Biochemist: The target is a bacterial JAB domain-containing protein: MQLDEFEEWRAPPTSPYVPGSMKLLVPRDALHATFQLLTVAGPLESCVFWYGRRDGLNGTVTAVRAPAQHSTRFNYHVDEAARSRMAATIPDDLRPLAQIHSHPGHMVEHSRYDDAMVSSRRVLSLVFPHYGRVTSAWPLGIGVHEWQRDYWHLLAPDIAVRRVELTSGQVSVGDLR

The starting design is a 71-residue minibinder: NLEELAQQLNALYMEMYRLRLQYQMEQFKKKKEGKSADELLAYLDAKMLKVIKQWDAINAEYAAAKAEAAQ

The two are predicted to dock like this:
């Protein structure tokens, strides 16, 4: 059987990404906590959610959660019960702002499976390389995706740094695994 | 040689990516068609673990060679 003949690569987008003026404000502590949470899974893919508040065009991350999940070397899955238990730890006025997961290597673009696993088209989707084991200066090696016109666009690095701004501030961190 | 080690690391990264896509495709076929593909999925998982271990070993060699070259 030919194992390398594969047609499940995402087709390229039919329209380019159009940058807007929205910003996600991410405390550095949220980014650091996310690396720590991803490395708990060792050489398995895992998922982290960023919660916060929106105020006009800005979203501010204030909570970081790793839900209970099923992790393999190739993917992750968060069932509805796990999502409900995670949501129960979050103040009612916060909402998901981003969904994070890790990949085995340095290729951080979504697969078709990854497209299907992001729970909301209103969040950013971030992909961390090396199962989260490599900490690098933002945004090096991290894939930021945003939904536009039926596609999860991988943002160019110069666009990503304008879309996601590192800040200071307090974050609530929880590991529900 | 650092260049050769770096090429090997990149090749293993590309293999990880290909295995990831293949596993995800086979898992989807299993769910859609209701047929067991457990032997194939187990083979792909064992292969990925082997590739990860190879990458780790070569990366350790690369890091040591890089440190030696810096002296």
């Amino acid at each position: 059987m030919q194992l390398d003949e594969f047609e499940e690569w995402r087709a390229p987008p039919t329209s380019p990404y159009v940058p807007g003026s929205m910003k996600l404000l991410v405390p550095r502590d949220a980014l650091h906590a996310t690396f720590q949470l991803l490395t708990v899974a060792g050489p398995l893919e895992s998922c982290v959610f960023w919660y916060g508040r929106r105020d006009g065009l800005n979203g501010t991350v204030t909570a970081v959660r790793a839900p209970a999940q099923h992790s393999t070397r190739f993917n992750y899955h968060v069932d509805e019960a796990a999502r409900s238990r995670m949501a129960a730890t979050i103040p009612d006025d916060l909402r998901p702002l981003a969904q994070i997961h890790s990949h085995p290597g340095h290729m951080v673009e979504h697969s078709r499976y990854d497209d299907a696993m992001v729970s909301s088209r209103r969040v950013l989707s971030l992909v961390f390389p090396h199962y989260g084991r490599v900490t690098s200066a933002w945004p090096l090696g991290i894939g930021v995706h945003e939904w536009q016109r039926d596609y999860w666009h991988l943002l160019a690095p110069d666009i990503a740094v304008r879309r996601v701004e590192l800040t200071s501030g307090q974050v609530s961190v929880g590991d529900l695994r | 040689n650092l260049e050769e080690l770096a090429q090997q690391l990149n090749a293993l990264y590309m293999e990880m990516y290909r295995l990831r896509l293949q596993y995800q495709m086979e898992q989807f076929k299993k769910k859609k068609e209701g047929k067991s593909a457990d032997e194939l999925l187990a083979y792909l998982d064992a292969k990925m673990l082997k590739v990860i271990k190879q990458w780790d070993a070569i990366n350790a060699e690369y890091a040591a060679a890089k440190a030696e070259a810096a002296q």

Where do they meet?

Structural biologist: Two binder helices lie against a site made mostly of loops. The first reaches target residues including Trp9, Glu45, Phe74, Asp114 and the stretch from His103 to Met107; the second meets the target's Arg73, Phe74 and Tyr131. Every structure and binding outcome here is computed, with none measured by experiment.

Biochemist: On the second helix, Met48 packs against the target's Arg73 and Phe74, and Leu49 against Arg73. How do Met48Gln and Leu49Ile together alter the interaction?

Structural biologist: The predicted interaction is greatly diminished, and the variant cannot be placed reliably. A polar amide may suit Phe74 poorly, and β-branched isoleucine may fit the helix less well, but their effects cannot be separated.

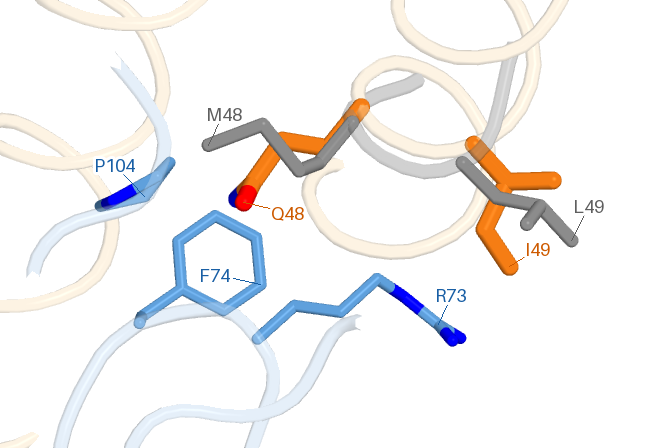
Met48Gln and Leu49Ile overlaid on the baseline pose near target Arg73 and Phe74, with old side chains gray, new ones orange and target residues blue. Each close-up shows one of several predicted models, with close polar atoms joined by dashes; the description keeps to bonds found in a majority of the models.

Biochemist: On the first helix, Arg20 forms salt bridges to the target's Glu45 and Asp114, hydrogen-bonds to His103 and the Phe74 backbone, and packs on Phe74, His103 and Pro104. Gln27 hydrogen-bonds to target Asn75. Do Arg20Lys and Gln27Arg make the association less stable?

Structural biologist: Yes, it is predicted to be much less stable. Lysine keeps both salt bridges but loses the His103 hydrogen bond and Pro104 contact, while Arg27 only grazes Asn75. Charge alone may not replace arginine's broad guanidinium group, though either substitution could contribute.

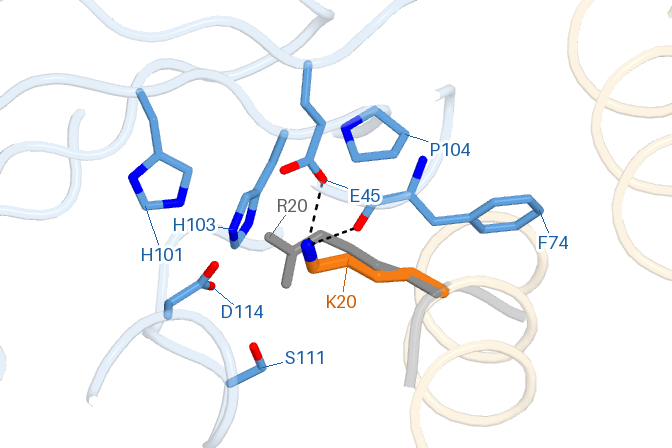
Arg20Lys with target Glu45, His103, Pro104 and Asp114.

Biochemist: Met16, a turn before Arg20, rests on the target's Pro104. Can Met16Gln with Arg20Gln be regarded as beneficial?

Structural biologist: No, the pair is predicted to be highly detrimental, with no dependable pose. Removing both a hydrophobic contact and the charge facing two target carboxylates is a plausible cause.

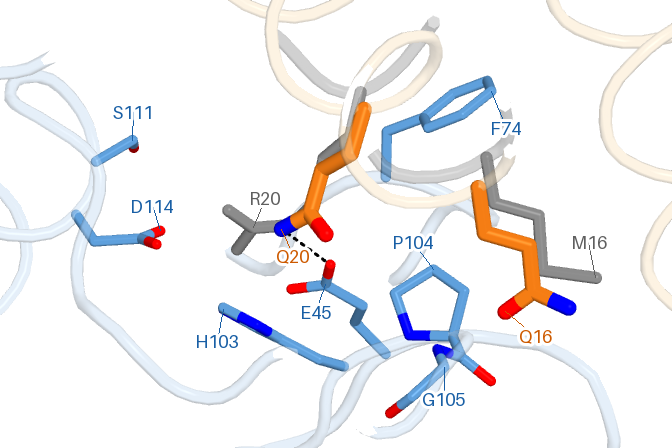
Met16Gln and Arg20Gln near target Glu45, Pro104 and Asp114.

Biochemist: Leu19 only brushes the target's Phe74. What happens when the binder carries Leu19Trp, with Arg20Thr replacing that salt-bridging arginine?

Structural biologist: Predicted binding deteriorates sharply. Trp19 still hardly reaches Phe74, and Thr20 keeps only its packing on that ring. The binder's Ile52 picks up target Pro43, but the added contact and bulk apparently cannot make up for the lost polar network.

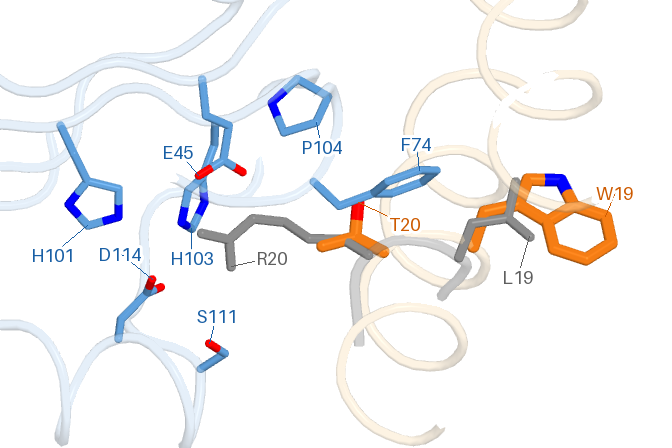
Leu19Trp and Arg20Thr near target Glu45, Phe74 and Asp114.

Biochemist: Gln24, on the first helix, hydrogen-bonds to the target's Ser111 and Phe74 backbone, and packs on Tyr113. What is your verdict on Gln24Val?

Structural biologist: Strongly unfavourable; predicted binding falls, and no trustworthy pose emerges. Valine is short and its side chain cannot hydrogen-bond, so it probably fails to bridge those two target segments.

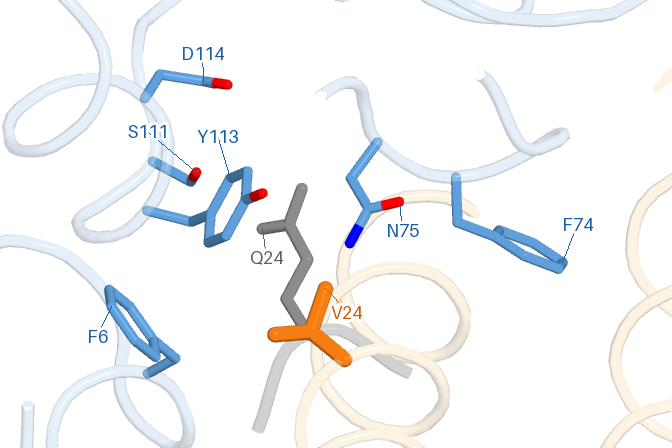
Gln24Val with target Phe74, Ser111 and Tyr113.

Biochemist: Nearby, Leu21 packs on the target's Trp9. Explain what Leu21Val does.

Structural biologist: It impairs predicted binding. Val21 contacts target Glu8 instead, and the binder's Ile52 gains Pro43. The shorter side chain seems to trade a good hydrophobic partner for a less suitable charged one.

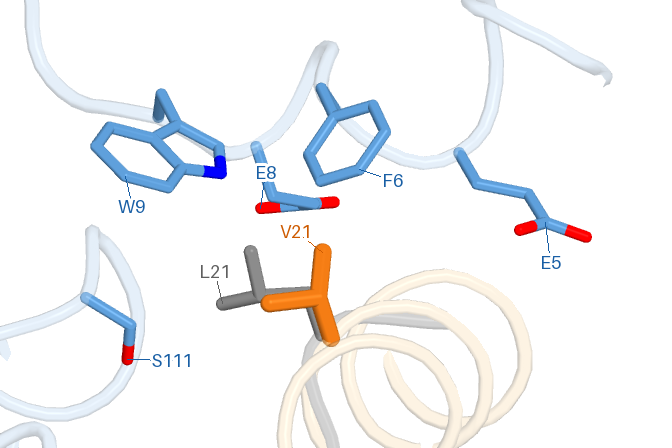
Leu21Val with target Glu8 and Trp9.

Biochemist: Tyr17 lies against the target's Trp9 and Met107, next to Met16 on target Pro104. How do Met16Ala and Tyr17His alter the interaction?

Structural biologist: The modelled interaction is diminished. His17 retains both partners, while Ala16 scarcely reaches Pro104. The binder's Ile52 gains Pro43 and its Asp56 forms a salt bridge to Arg133. Lost cover over the proline may outweigh these gains, though neither substitution is isolated.

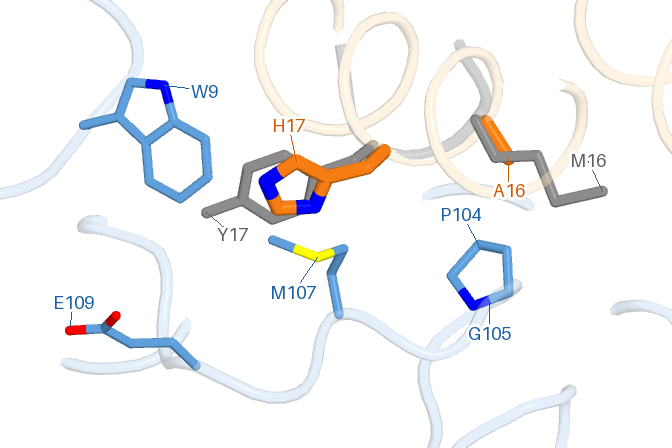
Met16Ala and Tyr17His with target Trp9, Pro104 and Met107.

Biochemist: Gln22 skims the target's Leu3 and Phe6, and Tyr23 packs on its Phe74. Do Gln22Asp and Tyr23Met destabilize the association?

Structural biologist: Yes, severely, in the prediction. Asp22 has no consistent partner, Met23 still meets Phe74, and the binder shifts. Its Tyr13 leaves Gly105 and His130 for Met107 and the Val108 backbone, and its Met14 reaches Trp9. Losing an aromatic ring, or adding an aspartate that helices tolerate poorly, could explain the move.

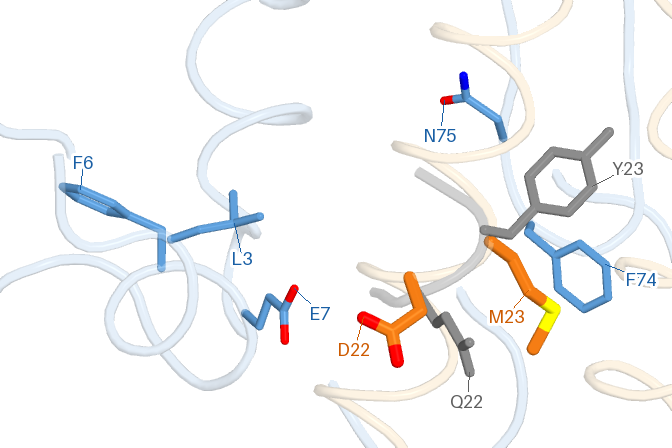
Gln22Asp and Tyr23Met near target Leu3, Phe6 and Phe74.

Biochemist: Is Arg20Leu alone beneficial, at the position that pairs with target Glu45 and Asp114?

Structural biologist: No, it is predicted to be detrimental. Leucine still packs on Phe74, His103 and Pro104, but the salt bridges and hydrogen bonds disappear, as does the contact between binder Met25 and target Phe6. The drop is milder than in the paired Arg20 variants, perhaps because leucine preserves the packing, although their second substitutions cloud the comparison.

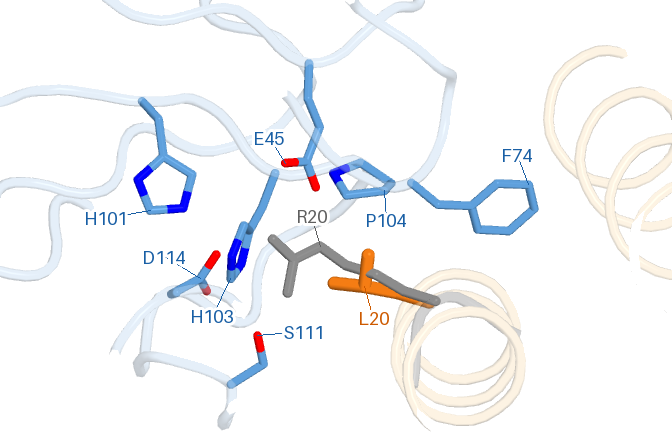
Arg20Leu with target Glu45, Phe74, His103, Pro104 and Asp114.

Biochemist: Earlier along that helix, Tyr13 packs on the target's Gly105, His106 and His130, hydrogen-bonding to His130. What happens with Tyr13Asp?

Structural biologist: Predicted binding improves, and this variant becomes the baseline. Asp13 gives up His130, stays against Gly105 and His106, and hydrogen-bonds to His106. Binder Asp56 also pairs with target Arg133. A compact hydrogen-bond acceptor may fit this loop better than a bulky ring.

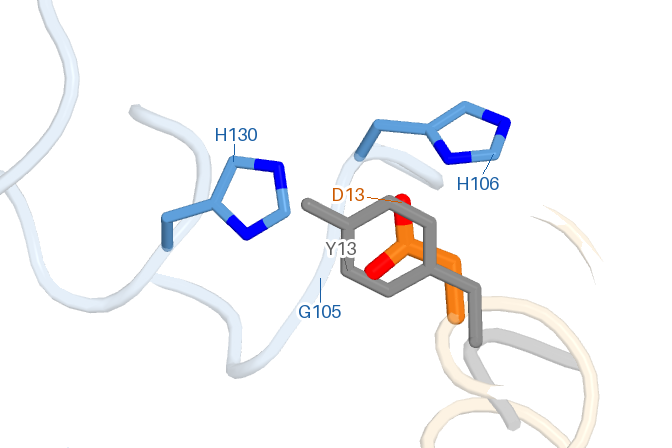
Tyr13Asp with target Gly105, His106 and His130.

Biochemist: In this baseline, Gln27 hydrogen-bonds to the target's Asn75, and Phe28 packs on its Met1 and Phe6. Your verdict on Gln27Leu with Phe28Tyr?

Structural biologist: Neutral; predicted binding is about flat, so the baseline stays. Leu27 makes only glancing contact with Asn75, and Tyr28 has no lasting partner. Those original contacts seem dispensable, unless the substitutions offset each other.

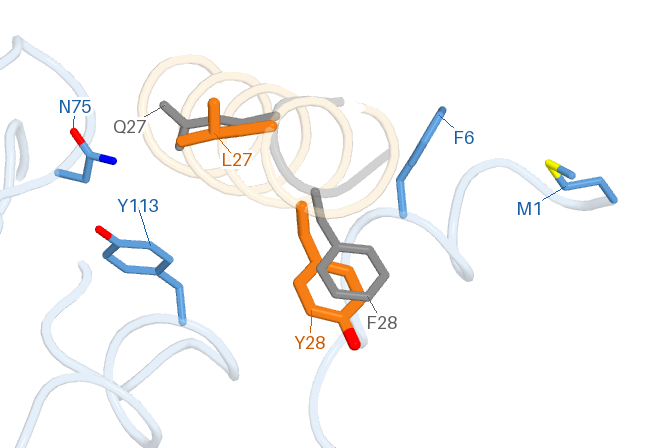
Gln27Leu and Phe28Tyr near target Met1, Phe6 and Asn75.

Biochemist: Explain what Met16Tyr does, where methionine covers the target's Pro104.

Structural biologist: It impairs modelled binding. Tyrosine touches Phe74 and Met107 as well as Pro104, but the binder moves. Its Asp13 loses packing on Gly105 and His106 and takes over from its Met14 on Met107, while its Tyr17 and Leu21 find His110 and Tyr113. The ring is probably too bulky for the original fit.

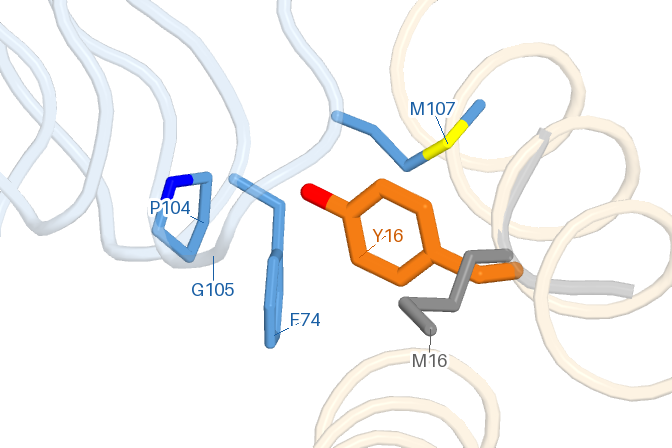
Met16Tyr near target Phe74, Pro104 and Met107, with the baseline binder overlaid on the variant's pose.

Biochemist: Gln24 links the target's Phe74 backbone, Ser111 and Tyr113, whereas Glu33 has no regular target contact. How do Gln24Leu and Glu33Asp alter the interaction?

Structural biologist: It is predicted to weaken. Leu24 packs on Asn75 and Tyr113 but makes neither hydrogen bond, and Asp33 remains uninvolved. The missing amide is the likelier cause, consistent with Gln24Val.

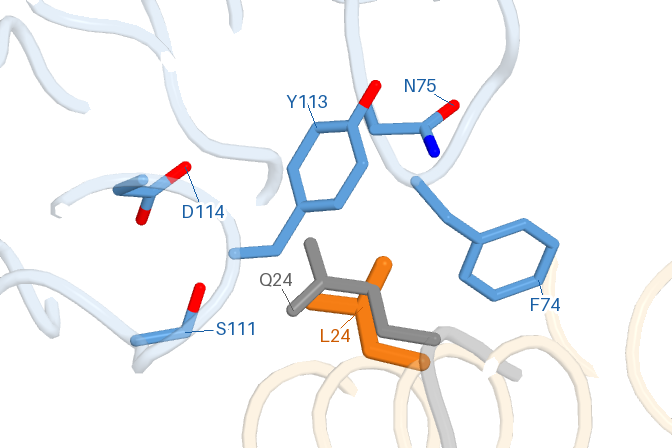
Gln24Leu with target Phe74, Asn75, Ser111 and Tyr113.

Biochemist: Tyr17 contacts the target's Trp9 and Met107, while Leu44, on the second helix, just grazes its Phe74. Do Tyr17Glu and Leu44Phe make the association less stable?

Structural biologist: No, the predicted association becomes more stable, and both join Asp13 in the baseline. Glu17 keeps only Met107. Phe44 packs on Phe74, and binder Leu41 now reaches Thr72 and Phe74. On the binder, Arg20 loses its hydrogen bond to the Phe74 backbone, Asp45 its Phe74 packing and Ile52 its Arg73 contact. Better hydrophobic enclosure of Phe74 could explain the gain, but neither substitution can be credited alone.

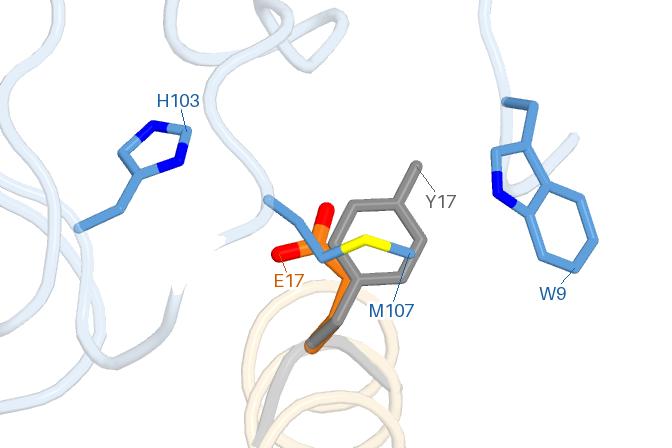
Tyr17Glu with target Trp9, His103 and Met107.

Biochemist: Asp13 sits against the target's Gly105 and hydrogen-bonds to its His106; Asp45 forms a salt bridge with target Arg73. Are Asp13His and Asp45Leu beneficial?

Structural biologist: No, they are predicted to be very detrimental, and the binder's placement becomes uncertain. Each helix loses a carboxylate that had a polar partner, and either loss might be responsible.

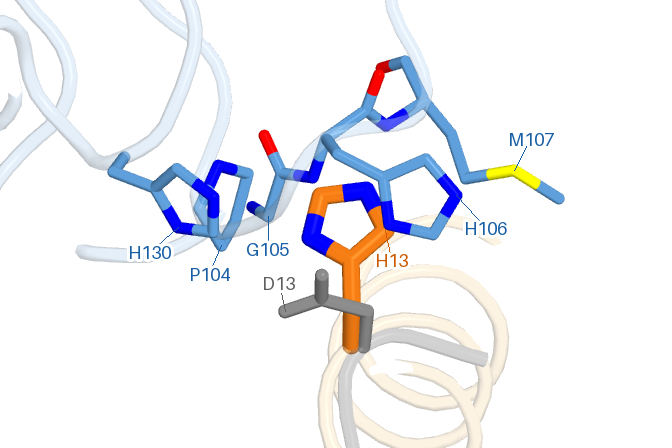
Asp13His overlaid on the baseline pose near target Gly105 and His106.

Biochemist: Glu17 rests on the target's Met107. What happens with Glu17Arg?

Structural biologist: Binding is expected to stay level, so glutamate is kept. Arg17 also packs on Met107, and binder Leu21 gains target Glu7. Tolerance of the reversed charge suggests that this contact relies on the side chain's aliphatic stem.

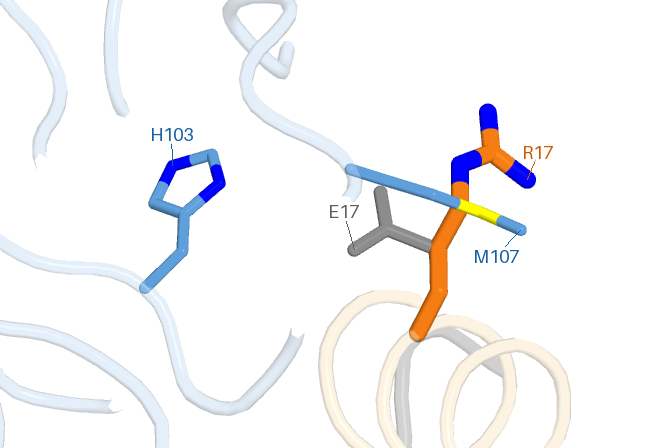
Glu17Arg with target His103 and Met107.

Biochemist: Lys29, on the first helix, has no persistent target contact. Your verdict on Lys29Arg?

Structural biologist: Neutral; predicted binding is essentially flat, and the baseline stands. Arg29 merely brushes the target's Gln2, so this conservative swap probably lies too far out to matter.

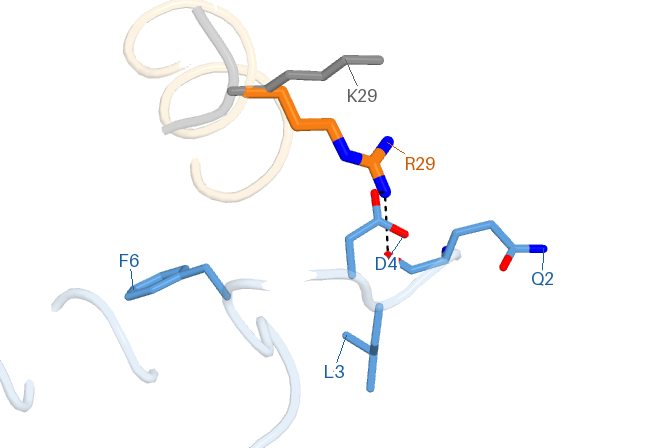
Lys29Arg near target Gln2, Leu3 and Asp4.

Biochemist: Explain what Gln24Arg does, given glutamine's hydrogen bonds to the target's Ser111 and Phe74 backbone.

Structural biologist: It impairs predicted binding severely. Arg24 keeps Tyr113 and forms a salt bridge with Glu8, but both hydrogen bonds vanish, along with binder Gln27's bond to Asn75. Extra packing by binder Asp45 on Arg73 and Ile52 on Pro43 does not compensate. The position seems to need glutamine's particular reach and amide.

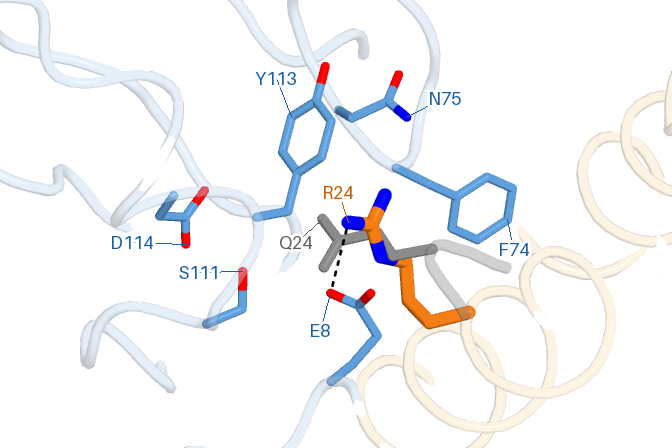
Gln24Arg with target Glu8, Phe74, Ser111 and Tyr113.

Biochemist: Which design comes out best overall?

Structural biologist: The one carrying Tyr13Asp, Tyr17Glu and Leu44Phe. It has a confidently modelled interface and is predicted to bind far better than the start.

Its sequence is: NLEELAQQLNALDMEMERLRLQYQMEQFKKKKEGKSADELLAYFDAKMLKVIKQWDAINAEYAAAKAEAAQ

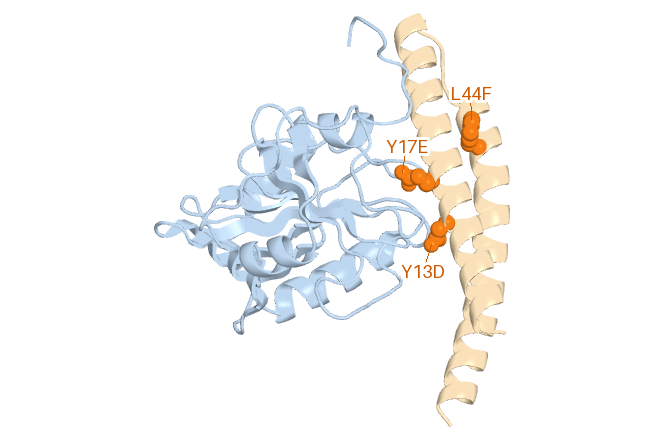
The final complex, with the target pale blue, the binder pale orange and side chains that differ from the start as orange spheres.

Biochemist: What does this target want from a binder?

Structural biologist: The predictions favour a precise polar core on the first helix: Arg20 facing the target's Glu45, Asp114 and His103, and Gln24 bridging its Ser111 and Phe74 backbone. Beside these, they favour a small acceptor, Asp13, at target His106, flexible Met16 on target Pro104, and leucine over valine at position 21.

They also favour surrounding the target's Phe74 with the binder's Tyr23, Leu41, Phe44 and Met48, while binder Asp45 and Asp56 pair with target Arg73 and Arg133. Support for those residues comes from contacts and paired substitutions, so their individual worth is less certain. Binder position 17 accepts a long side chain of either charge, and positions 27 to 29 show some tolerance.

The things to avoid are replacing Arg20 or Gln24, crowding position 16, and accepting extra peripheral contacts at the expense of the central hydrogen bonds and salt bridges.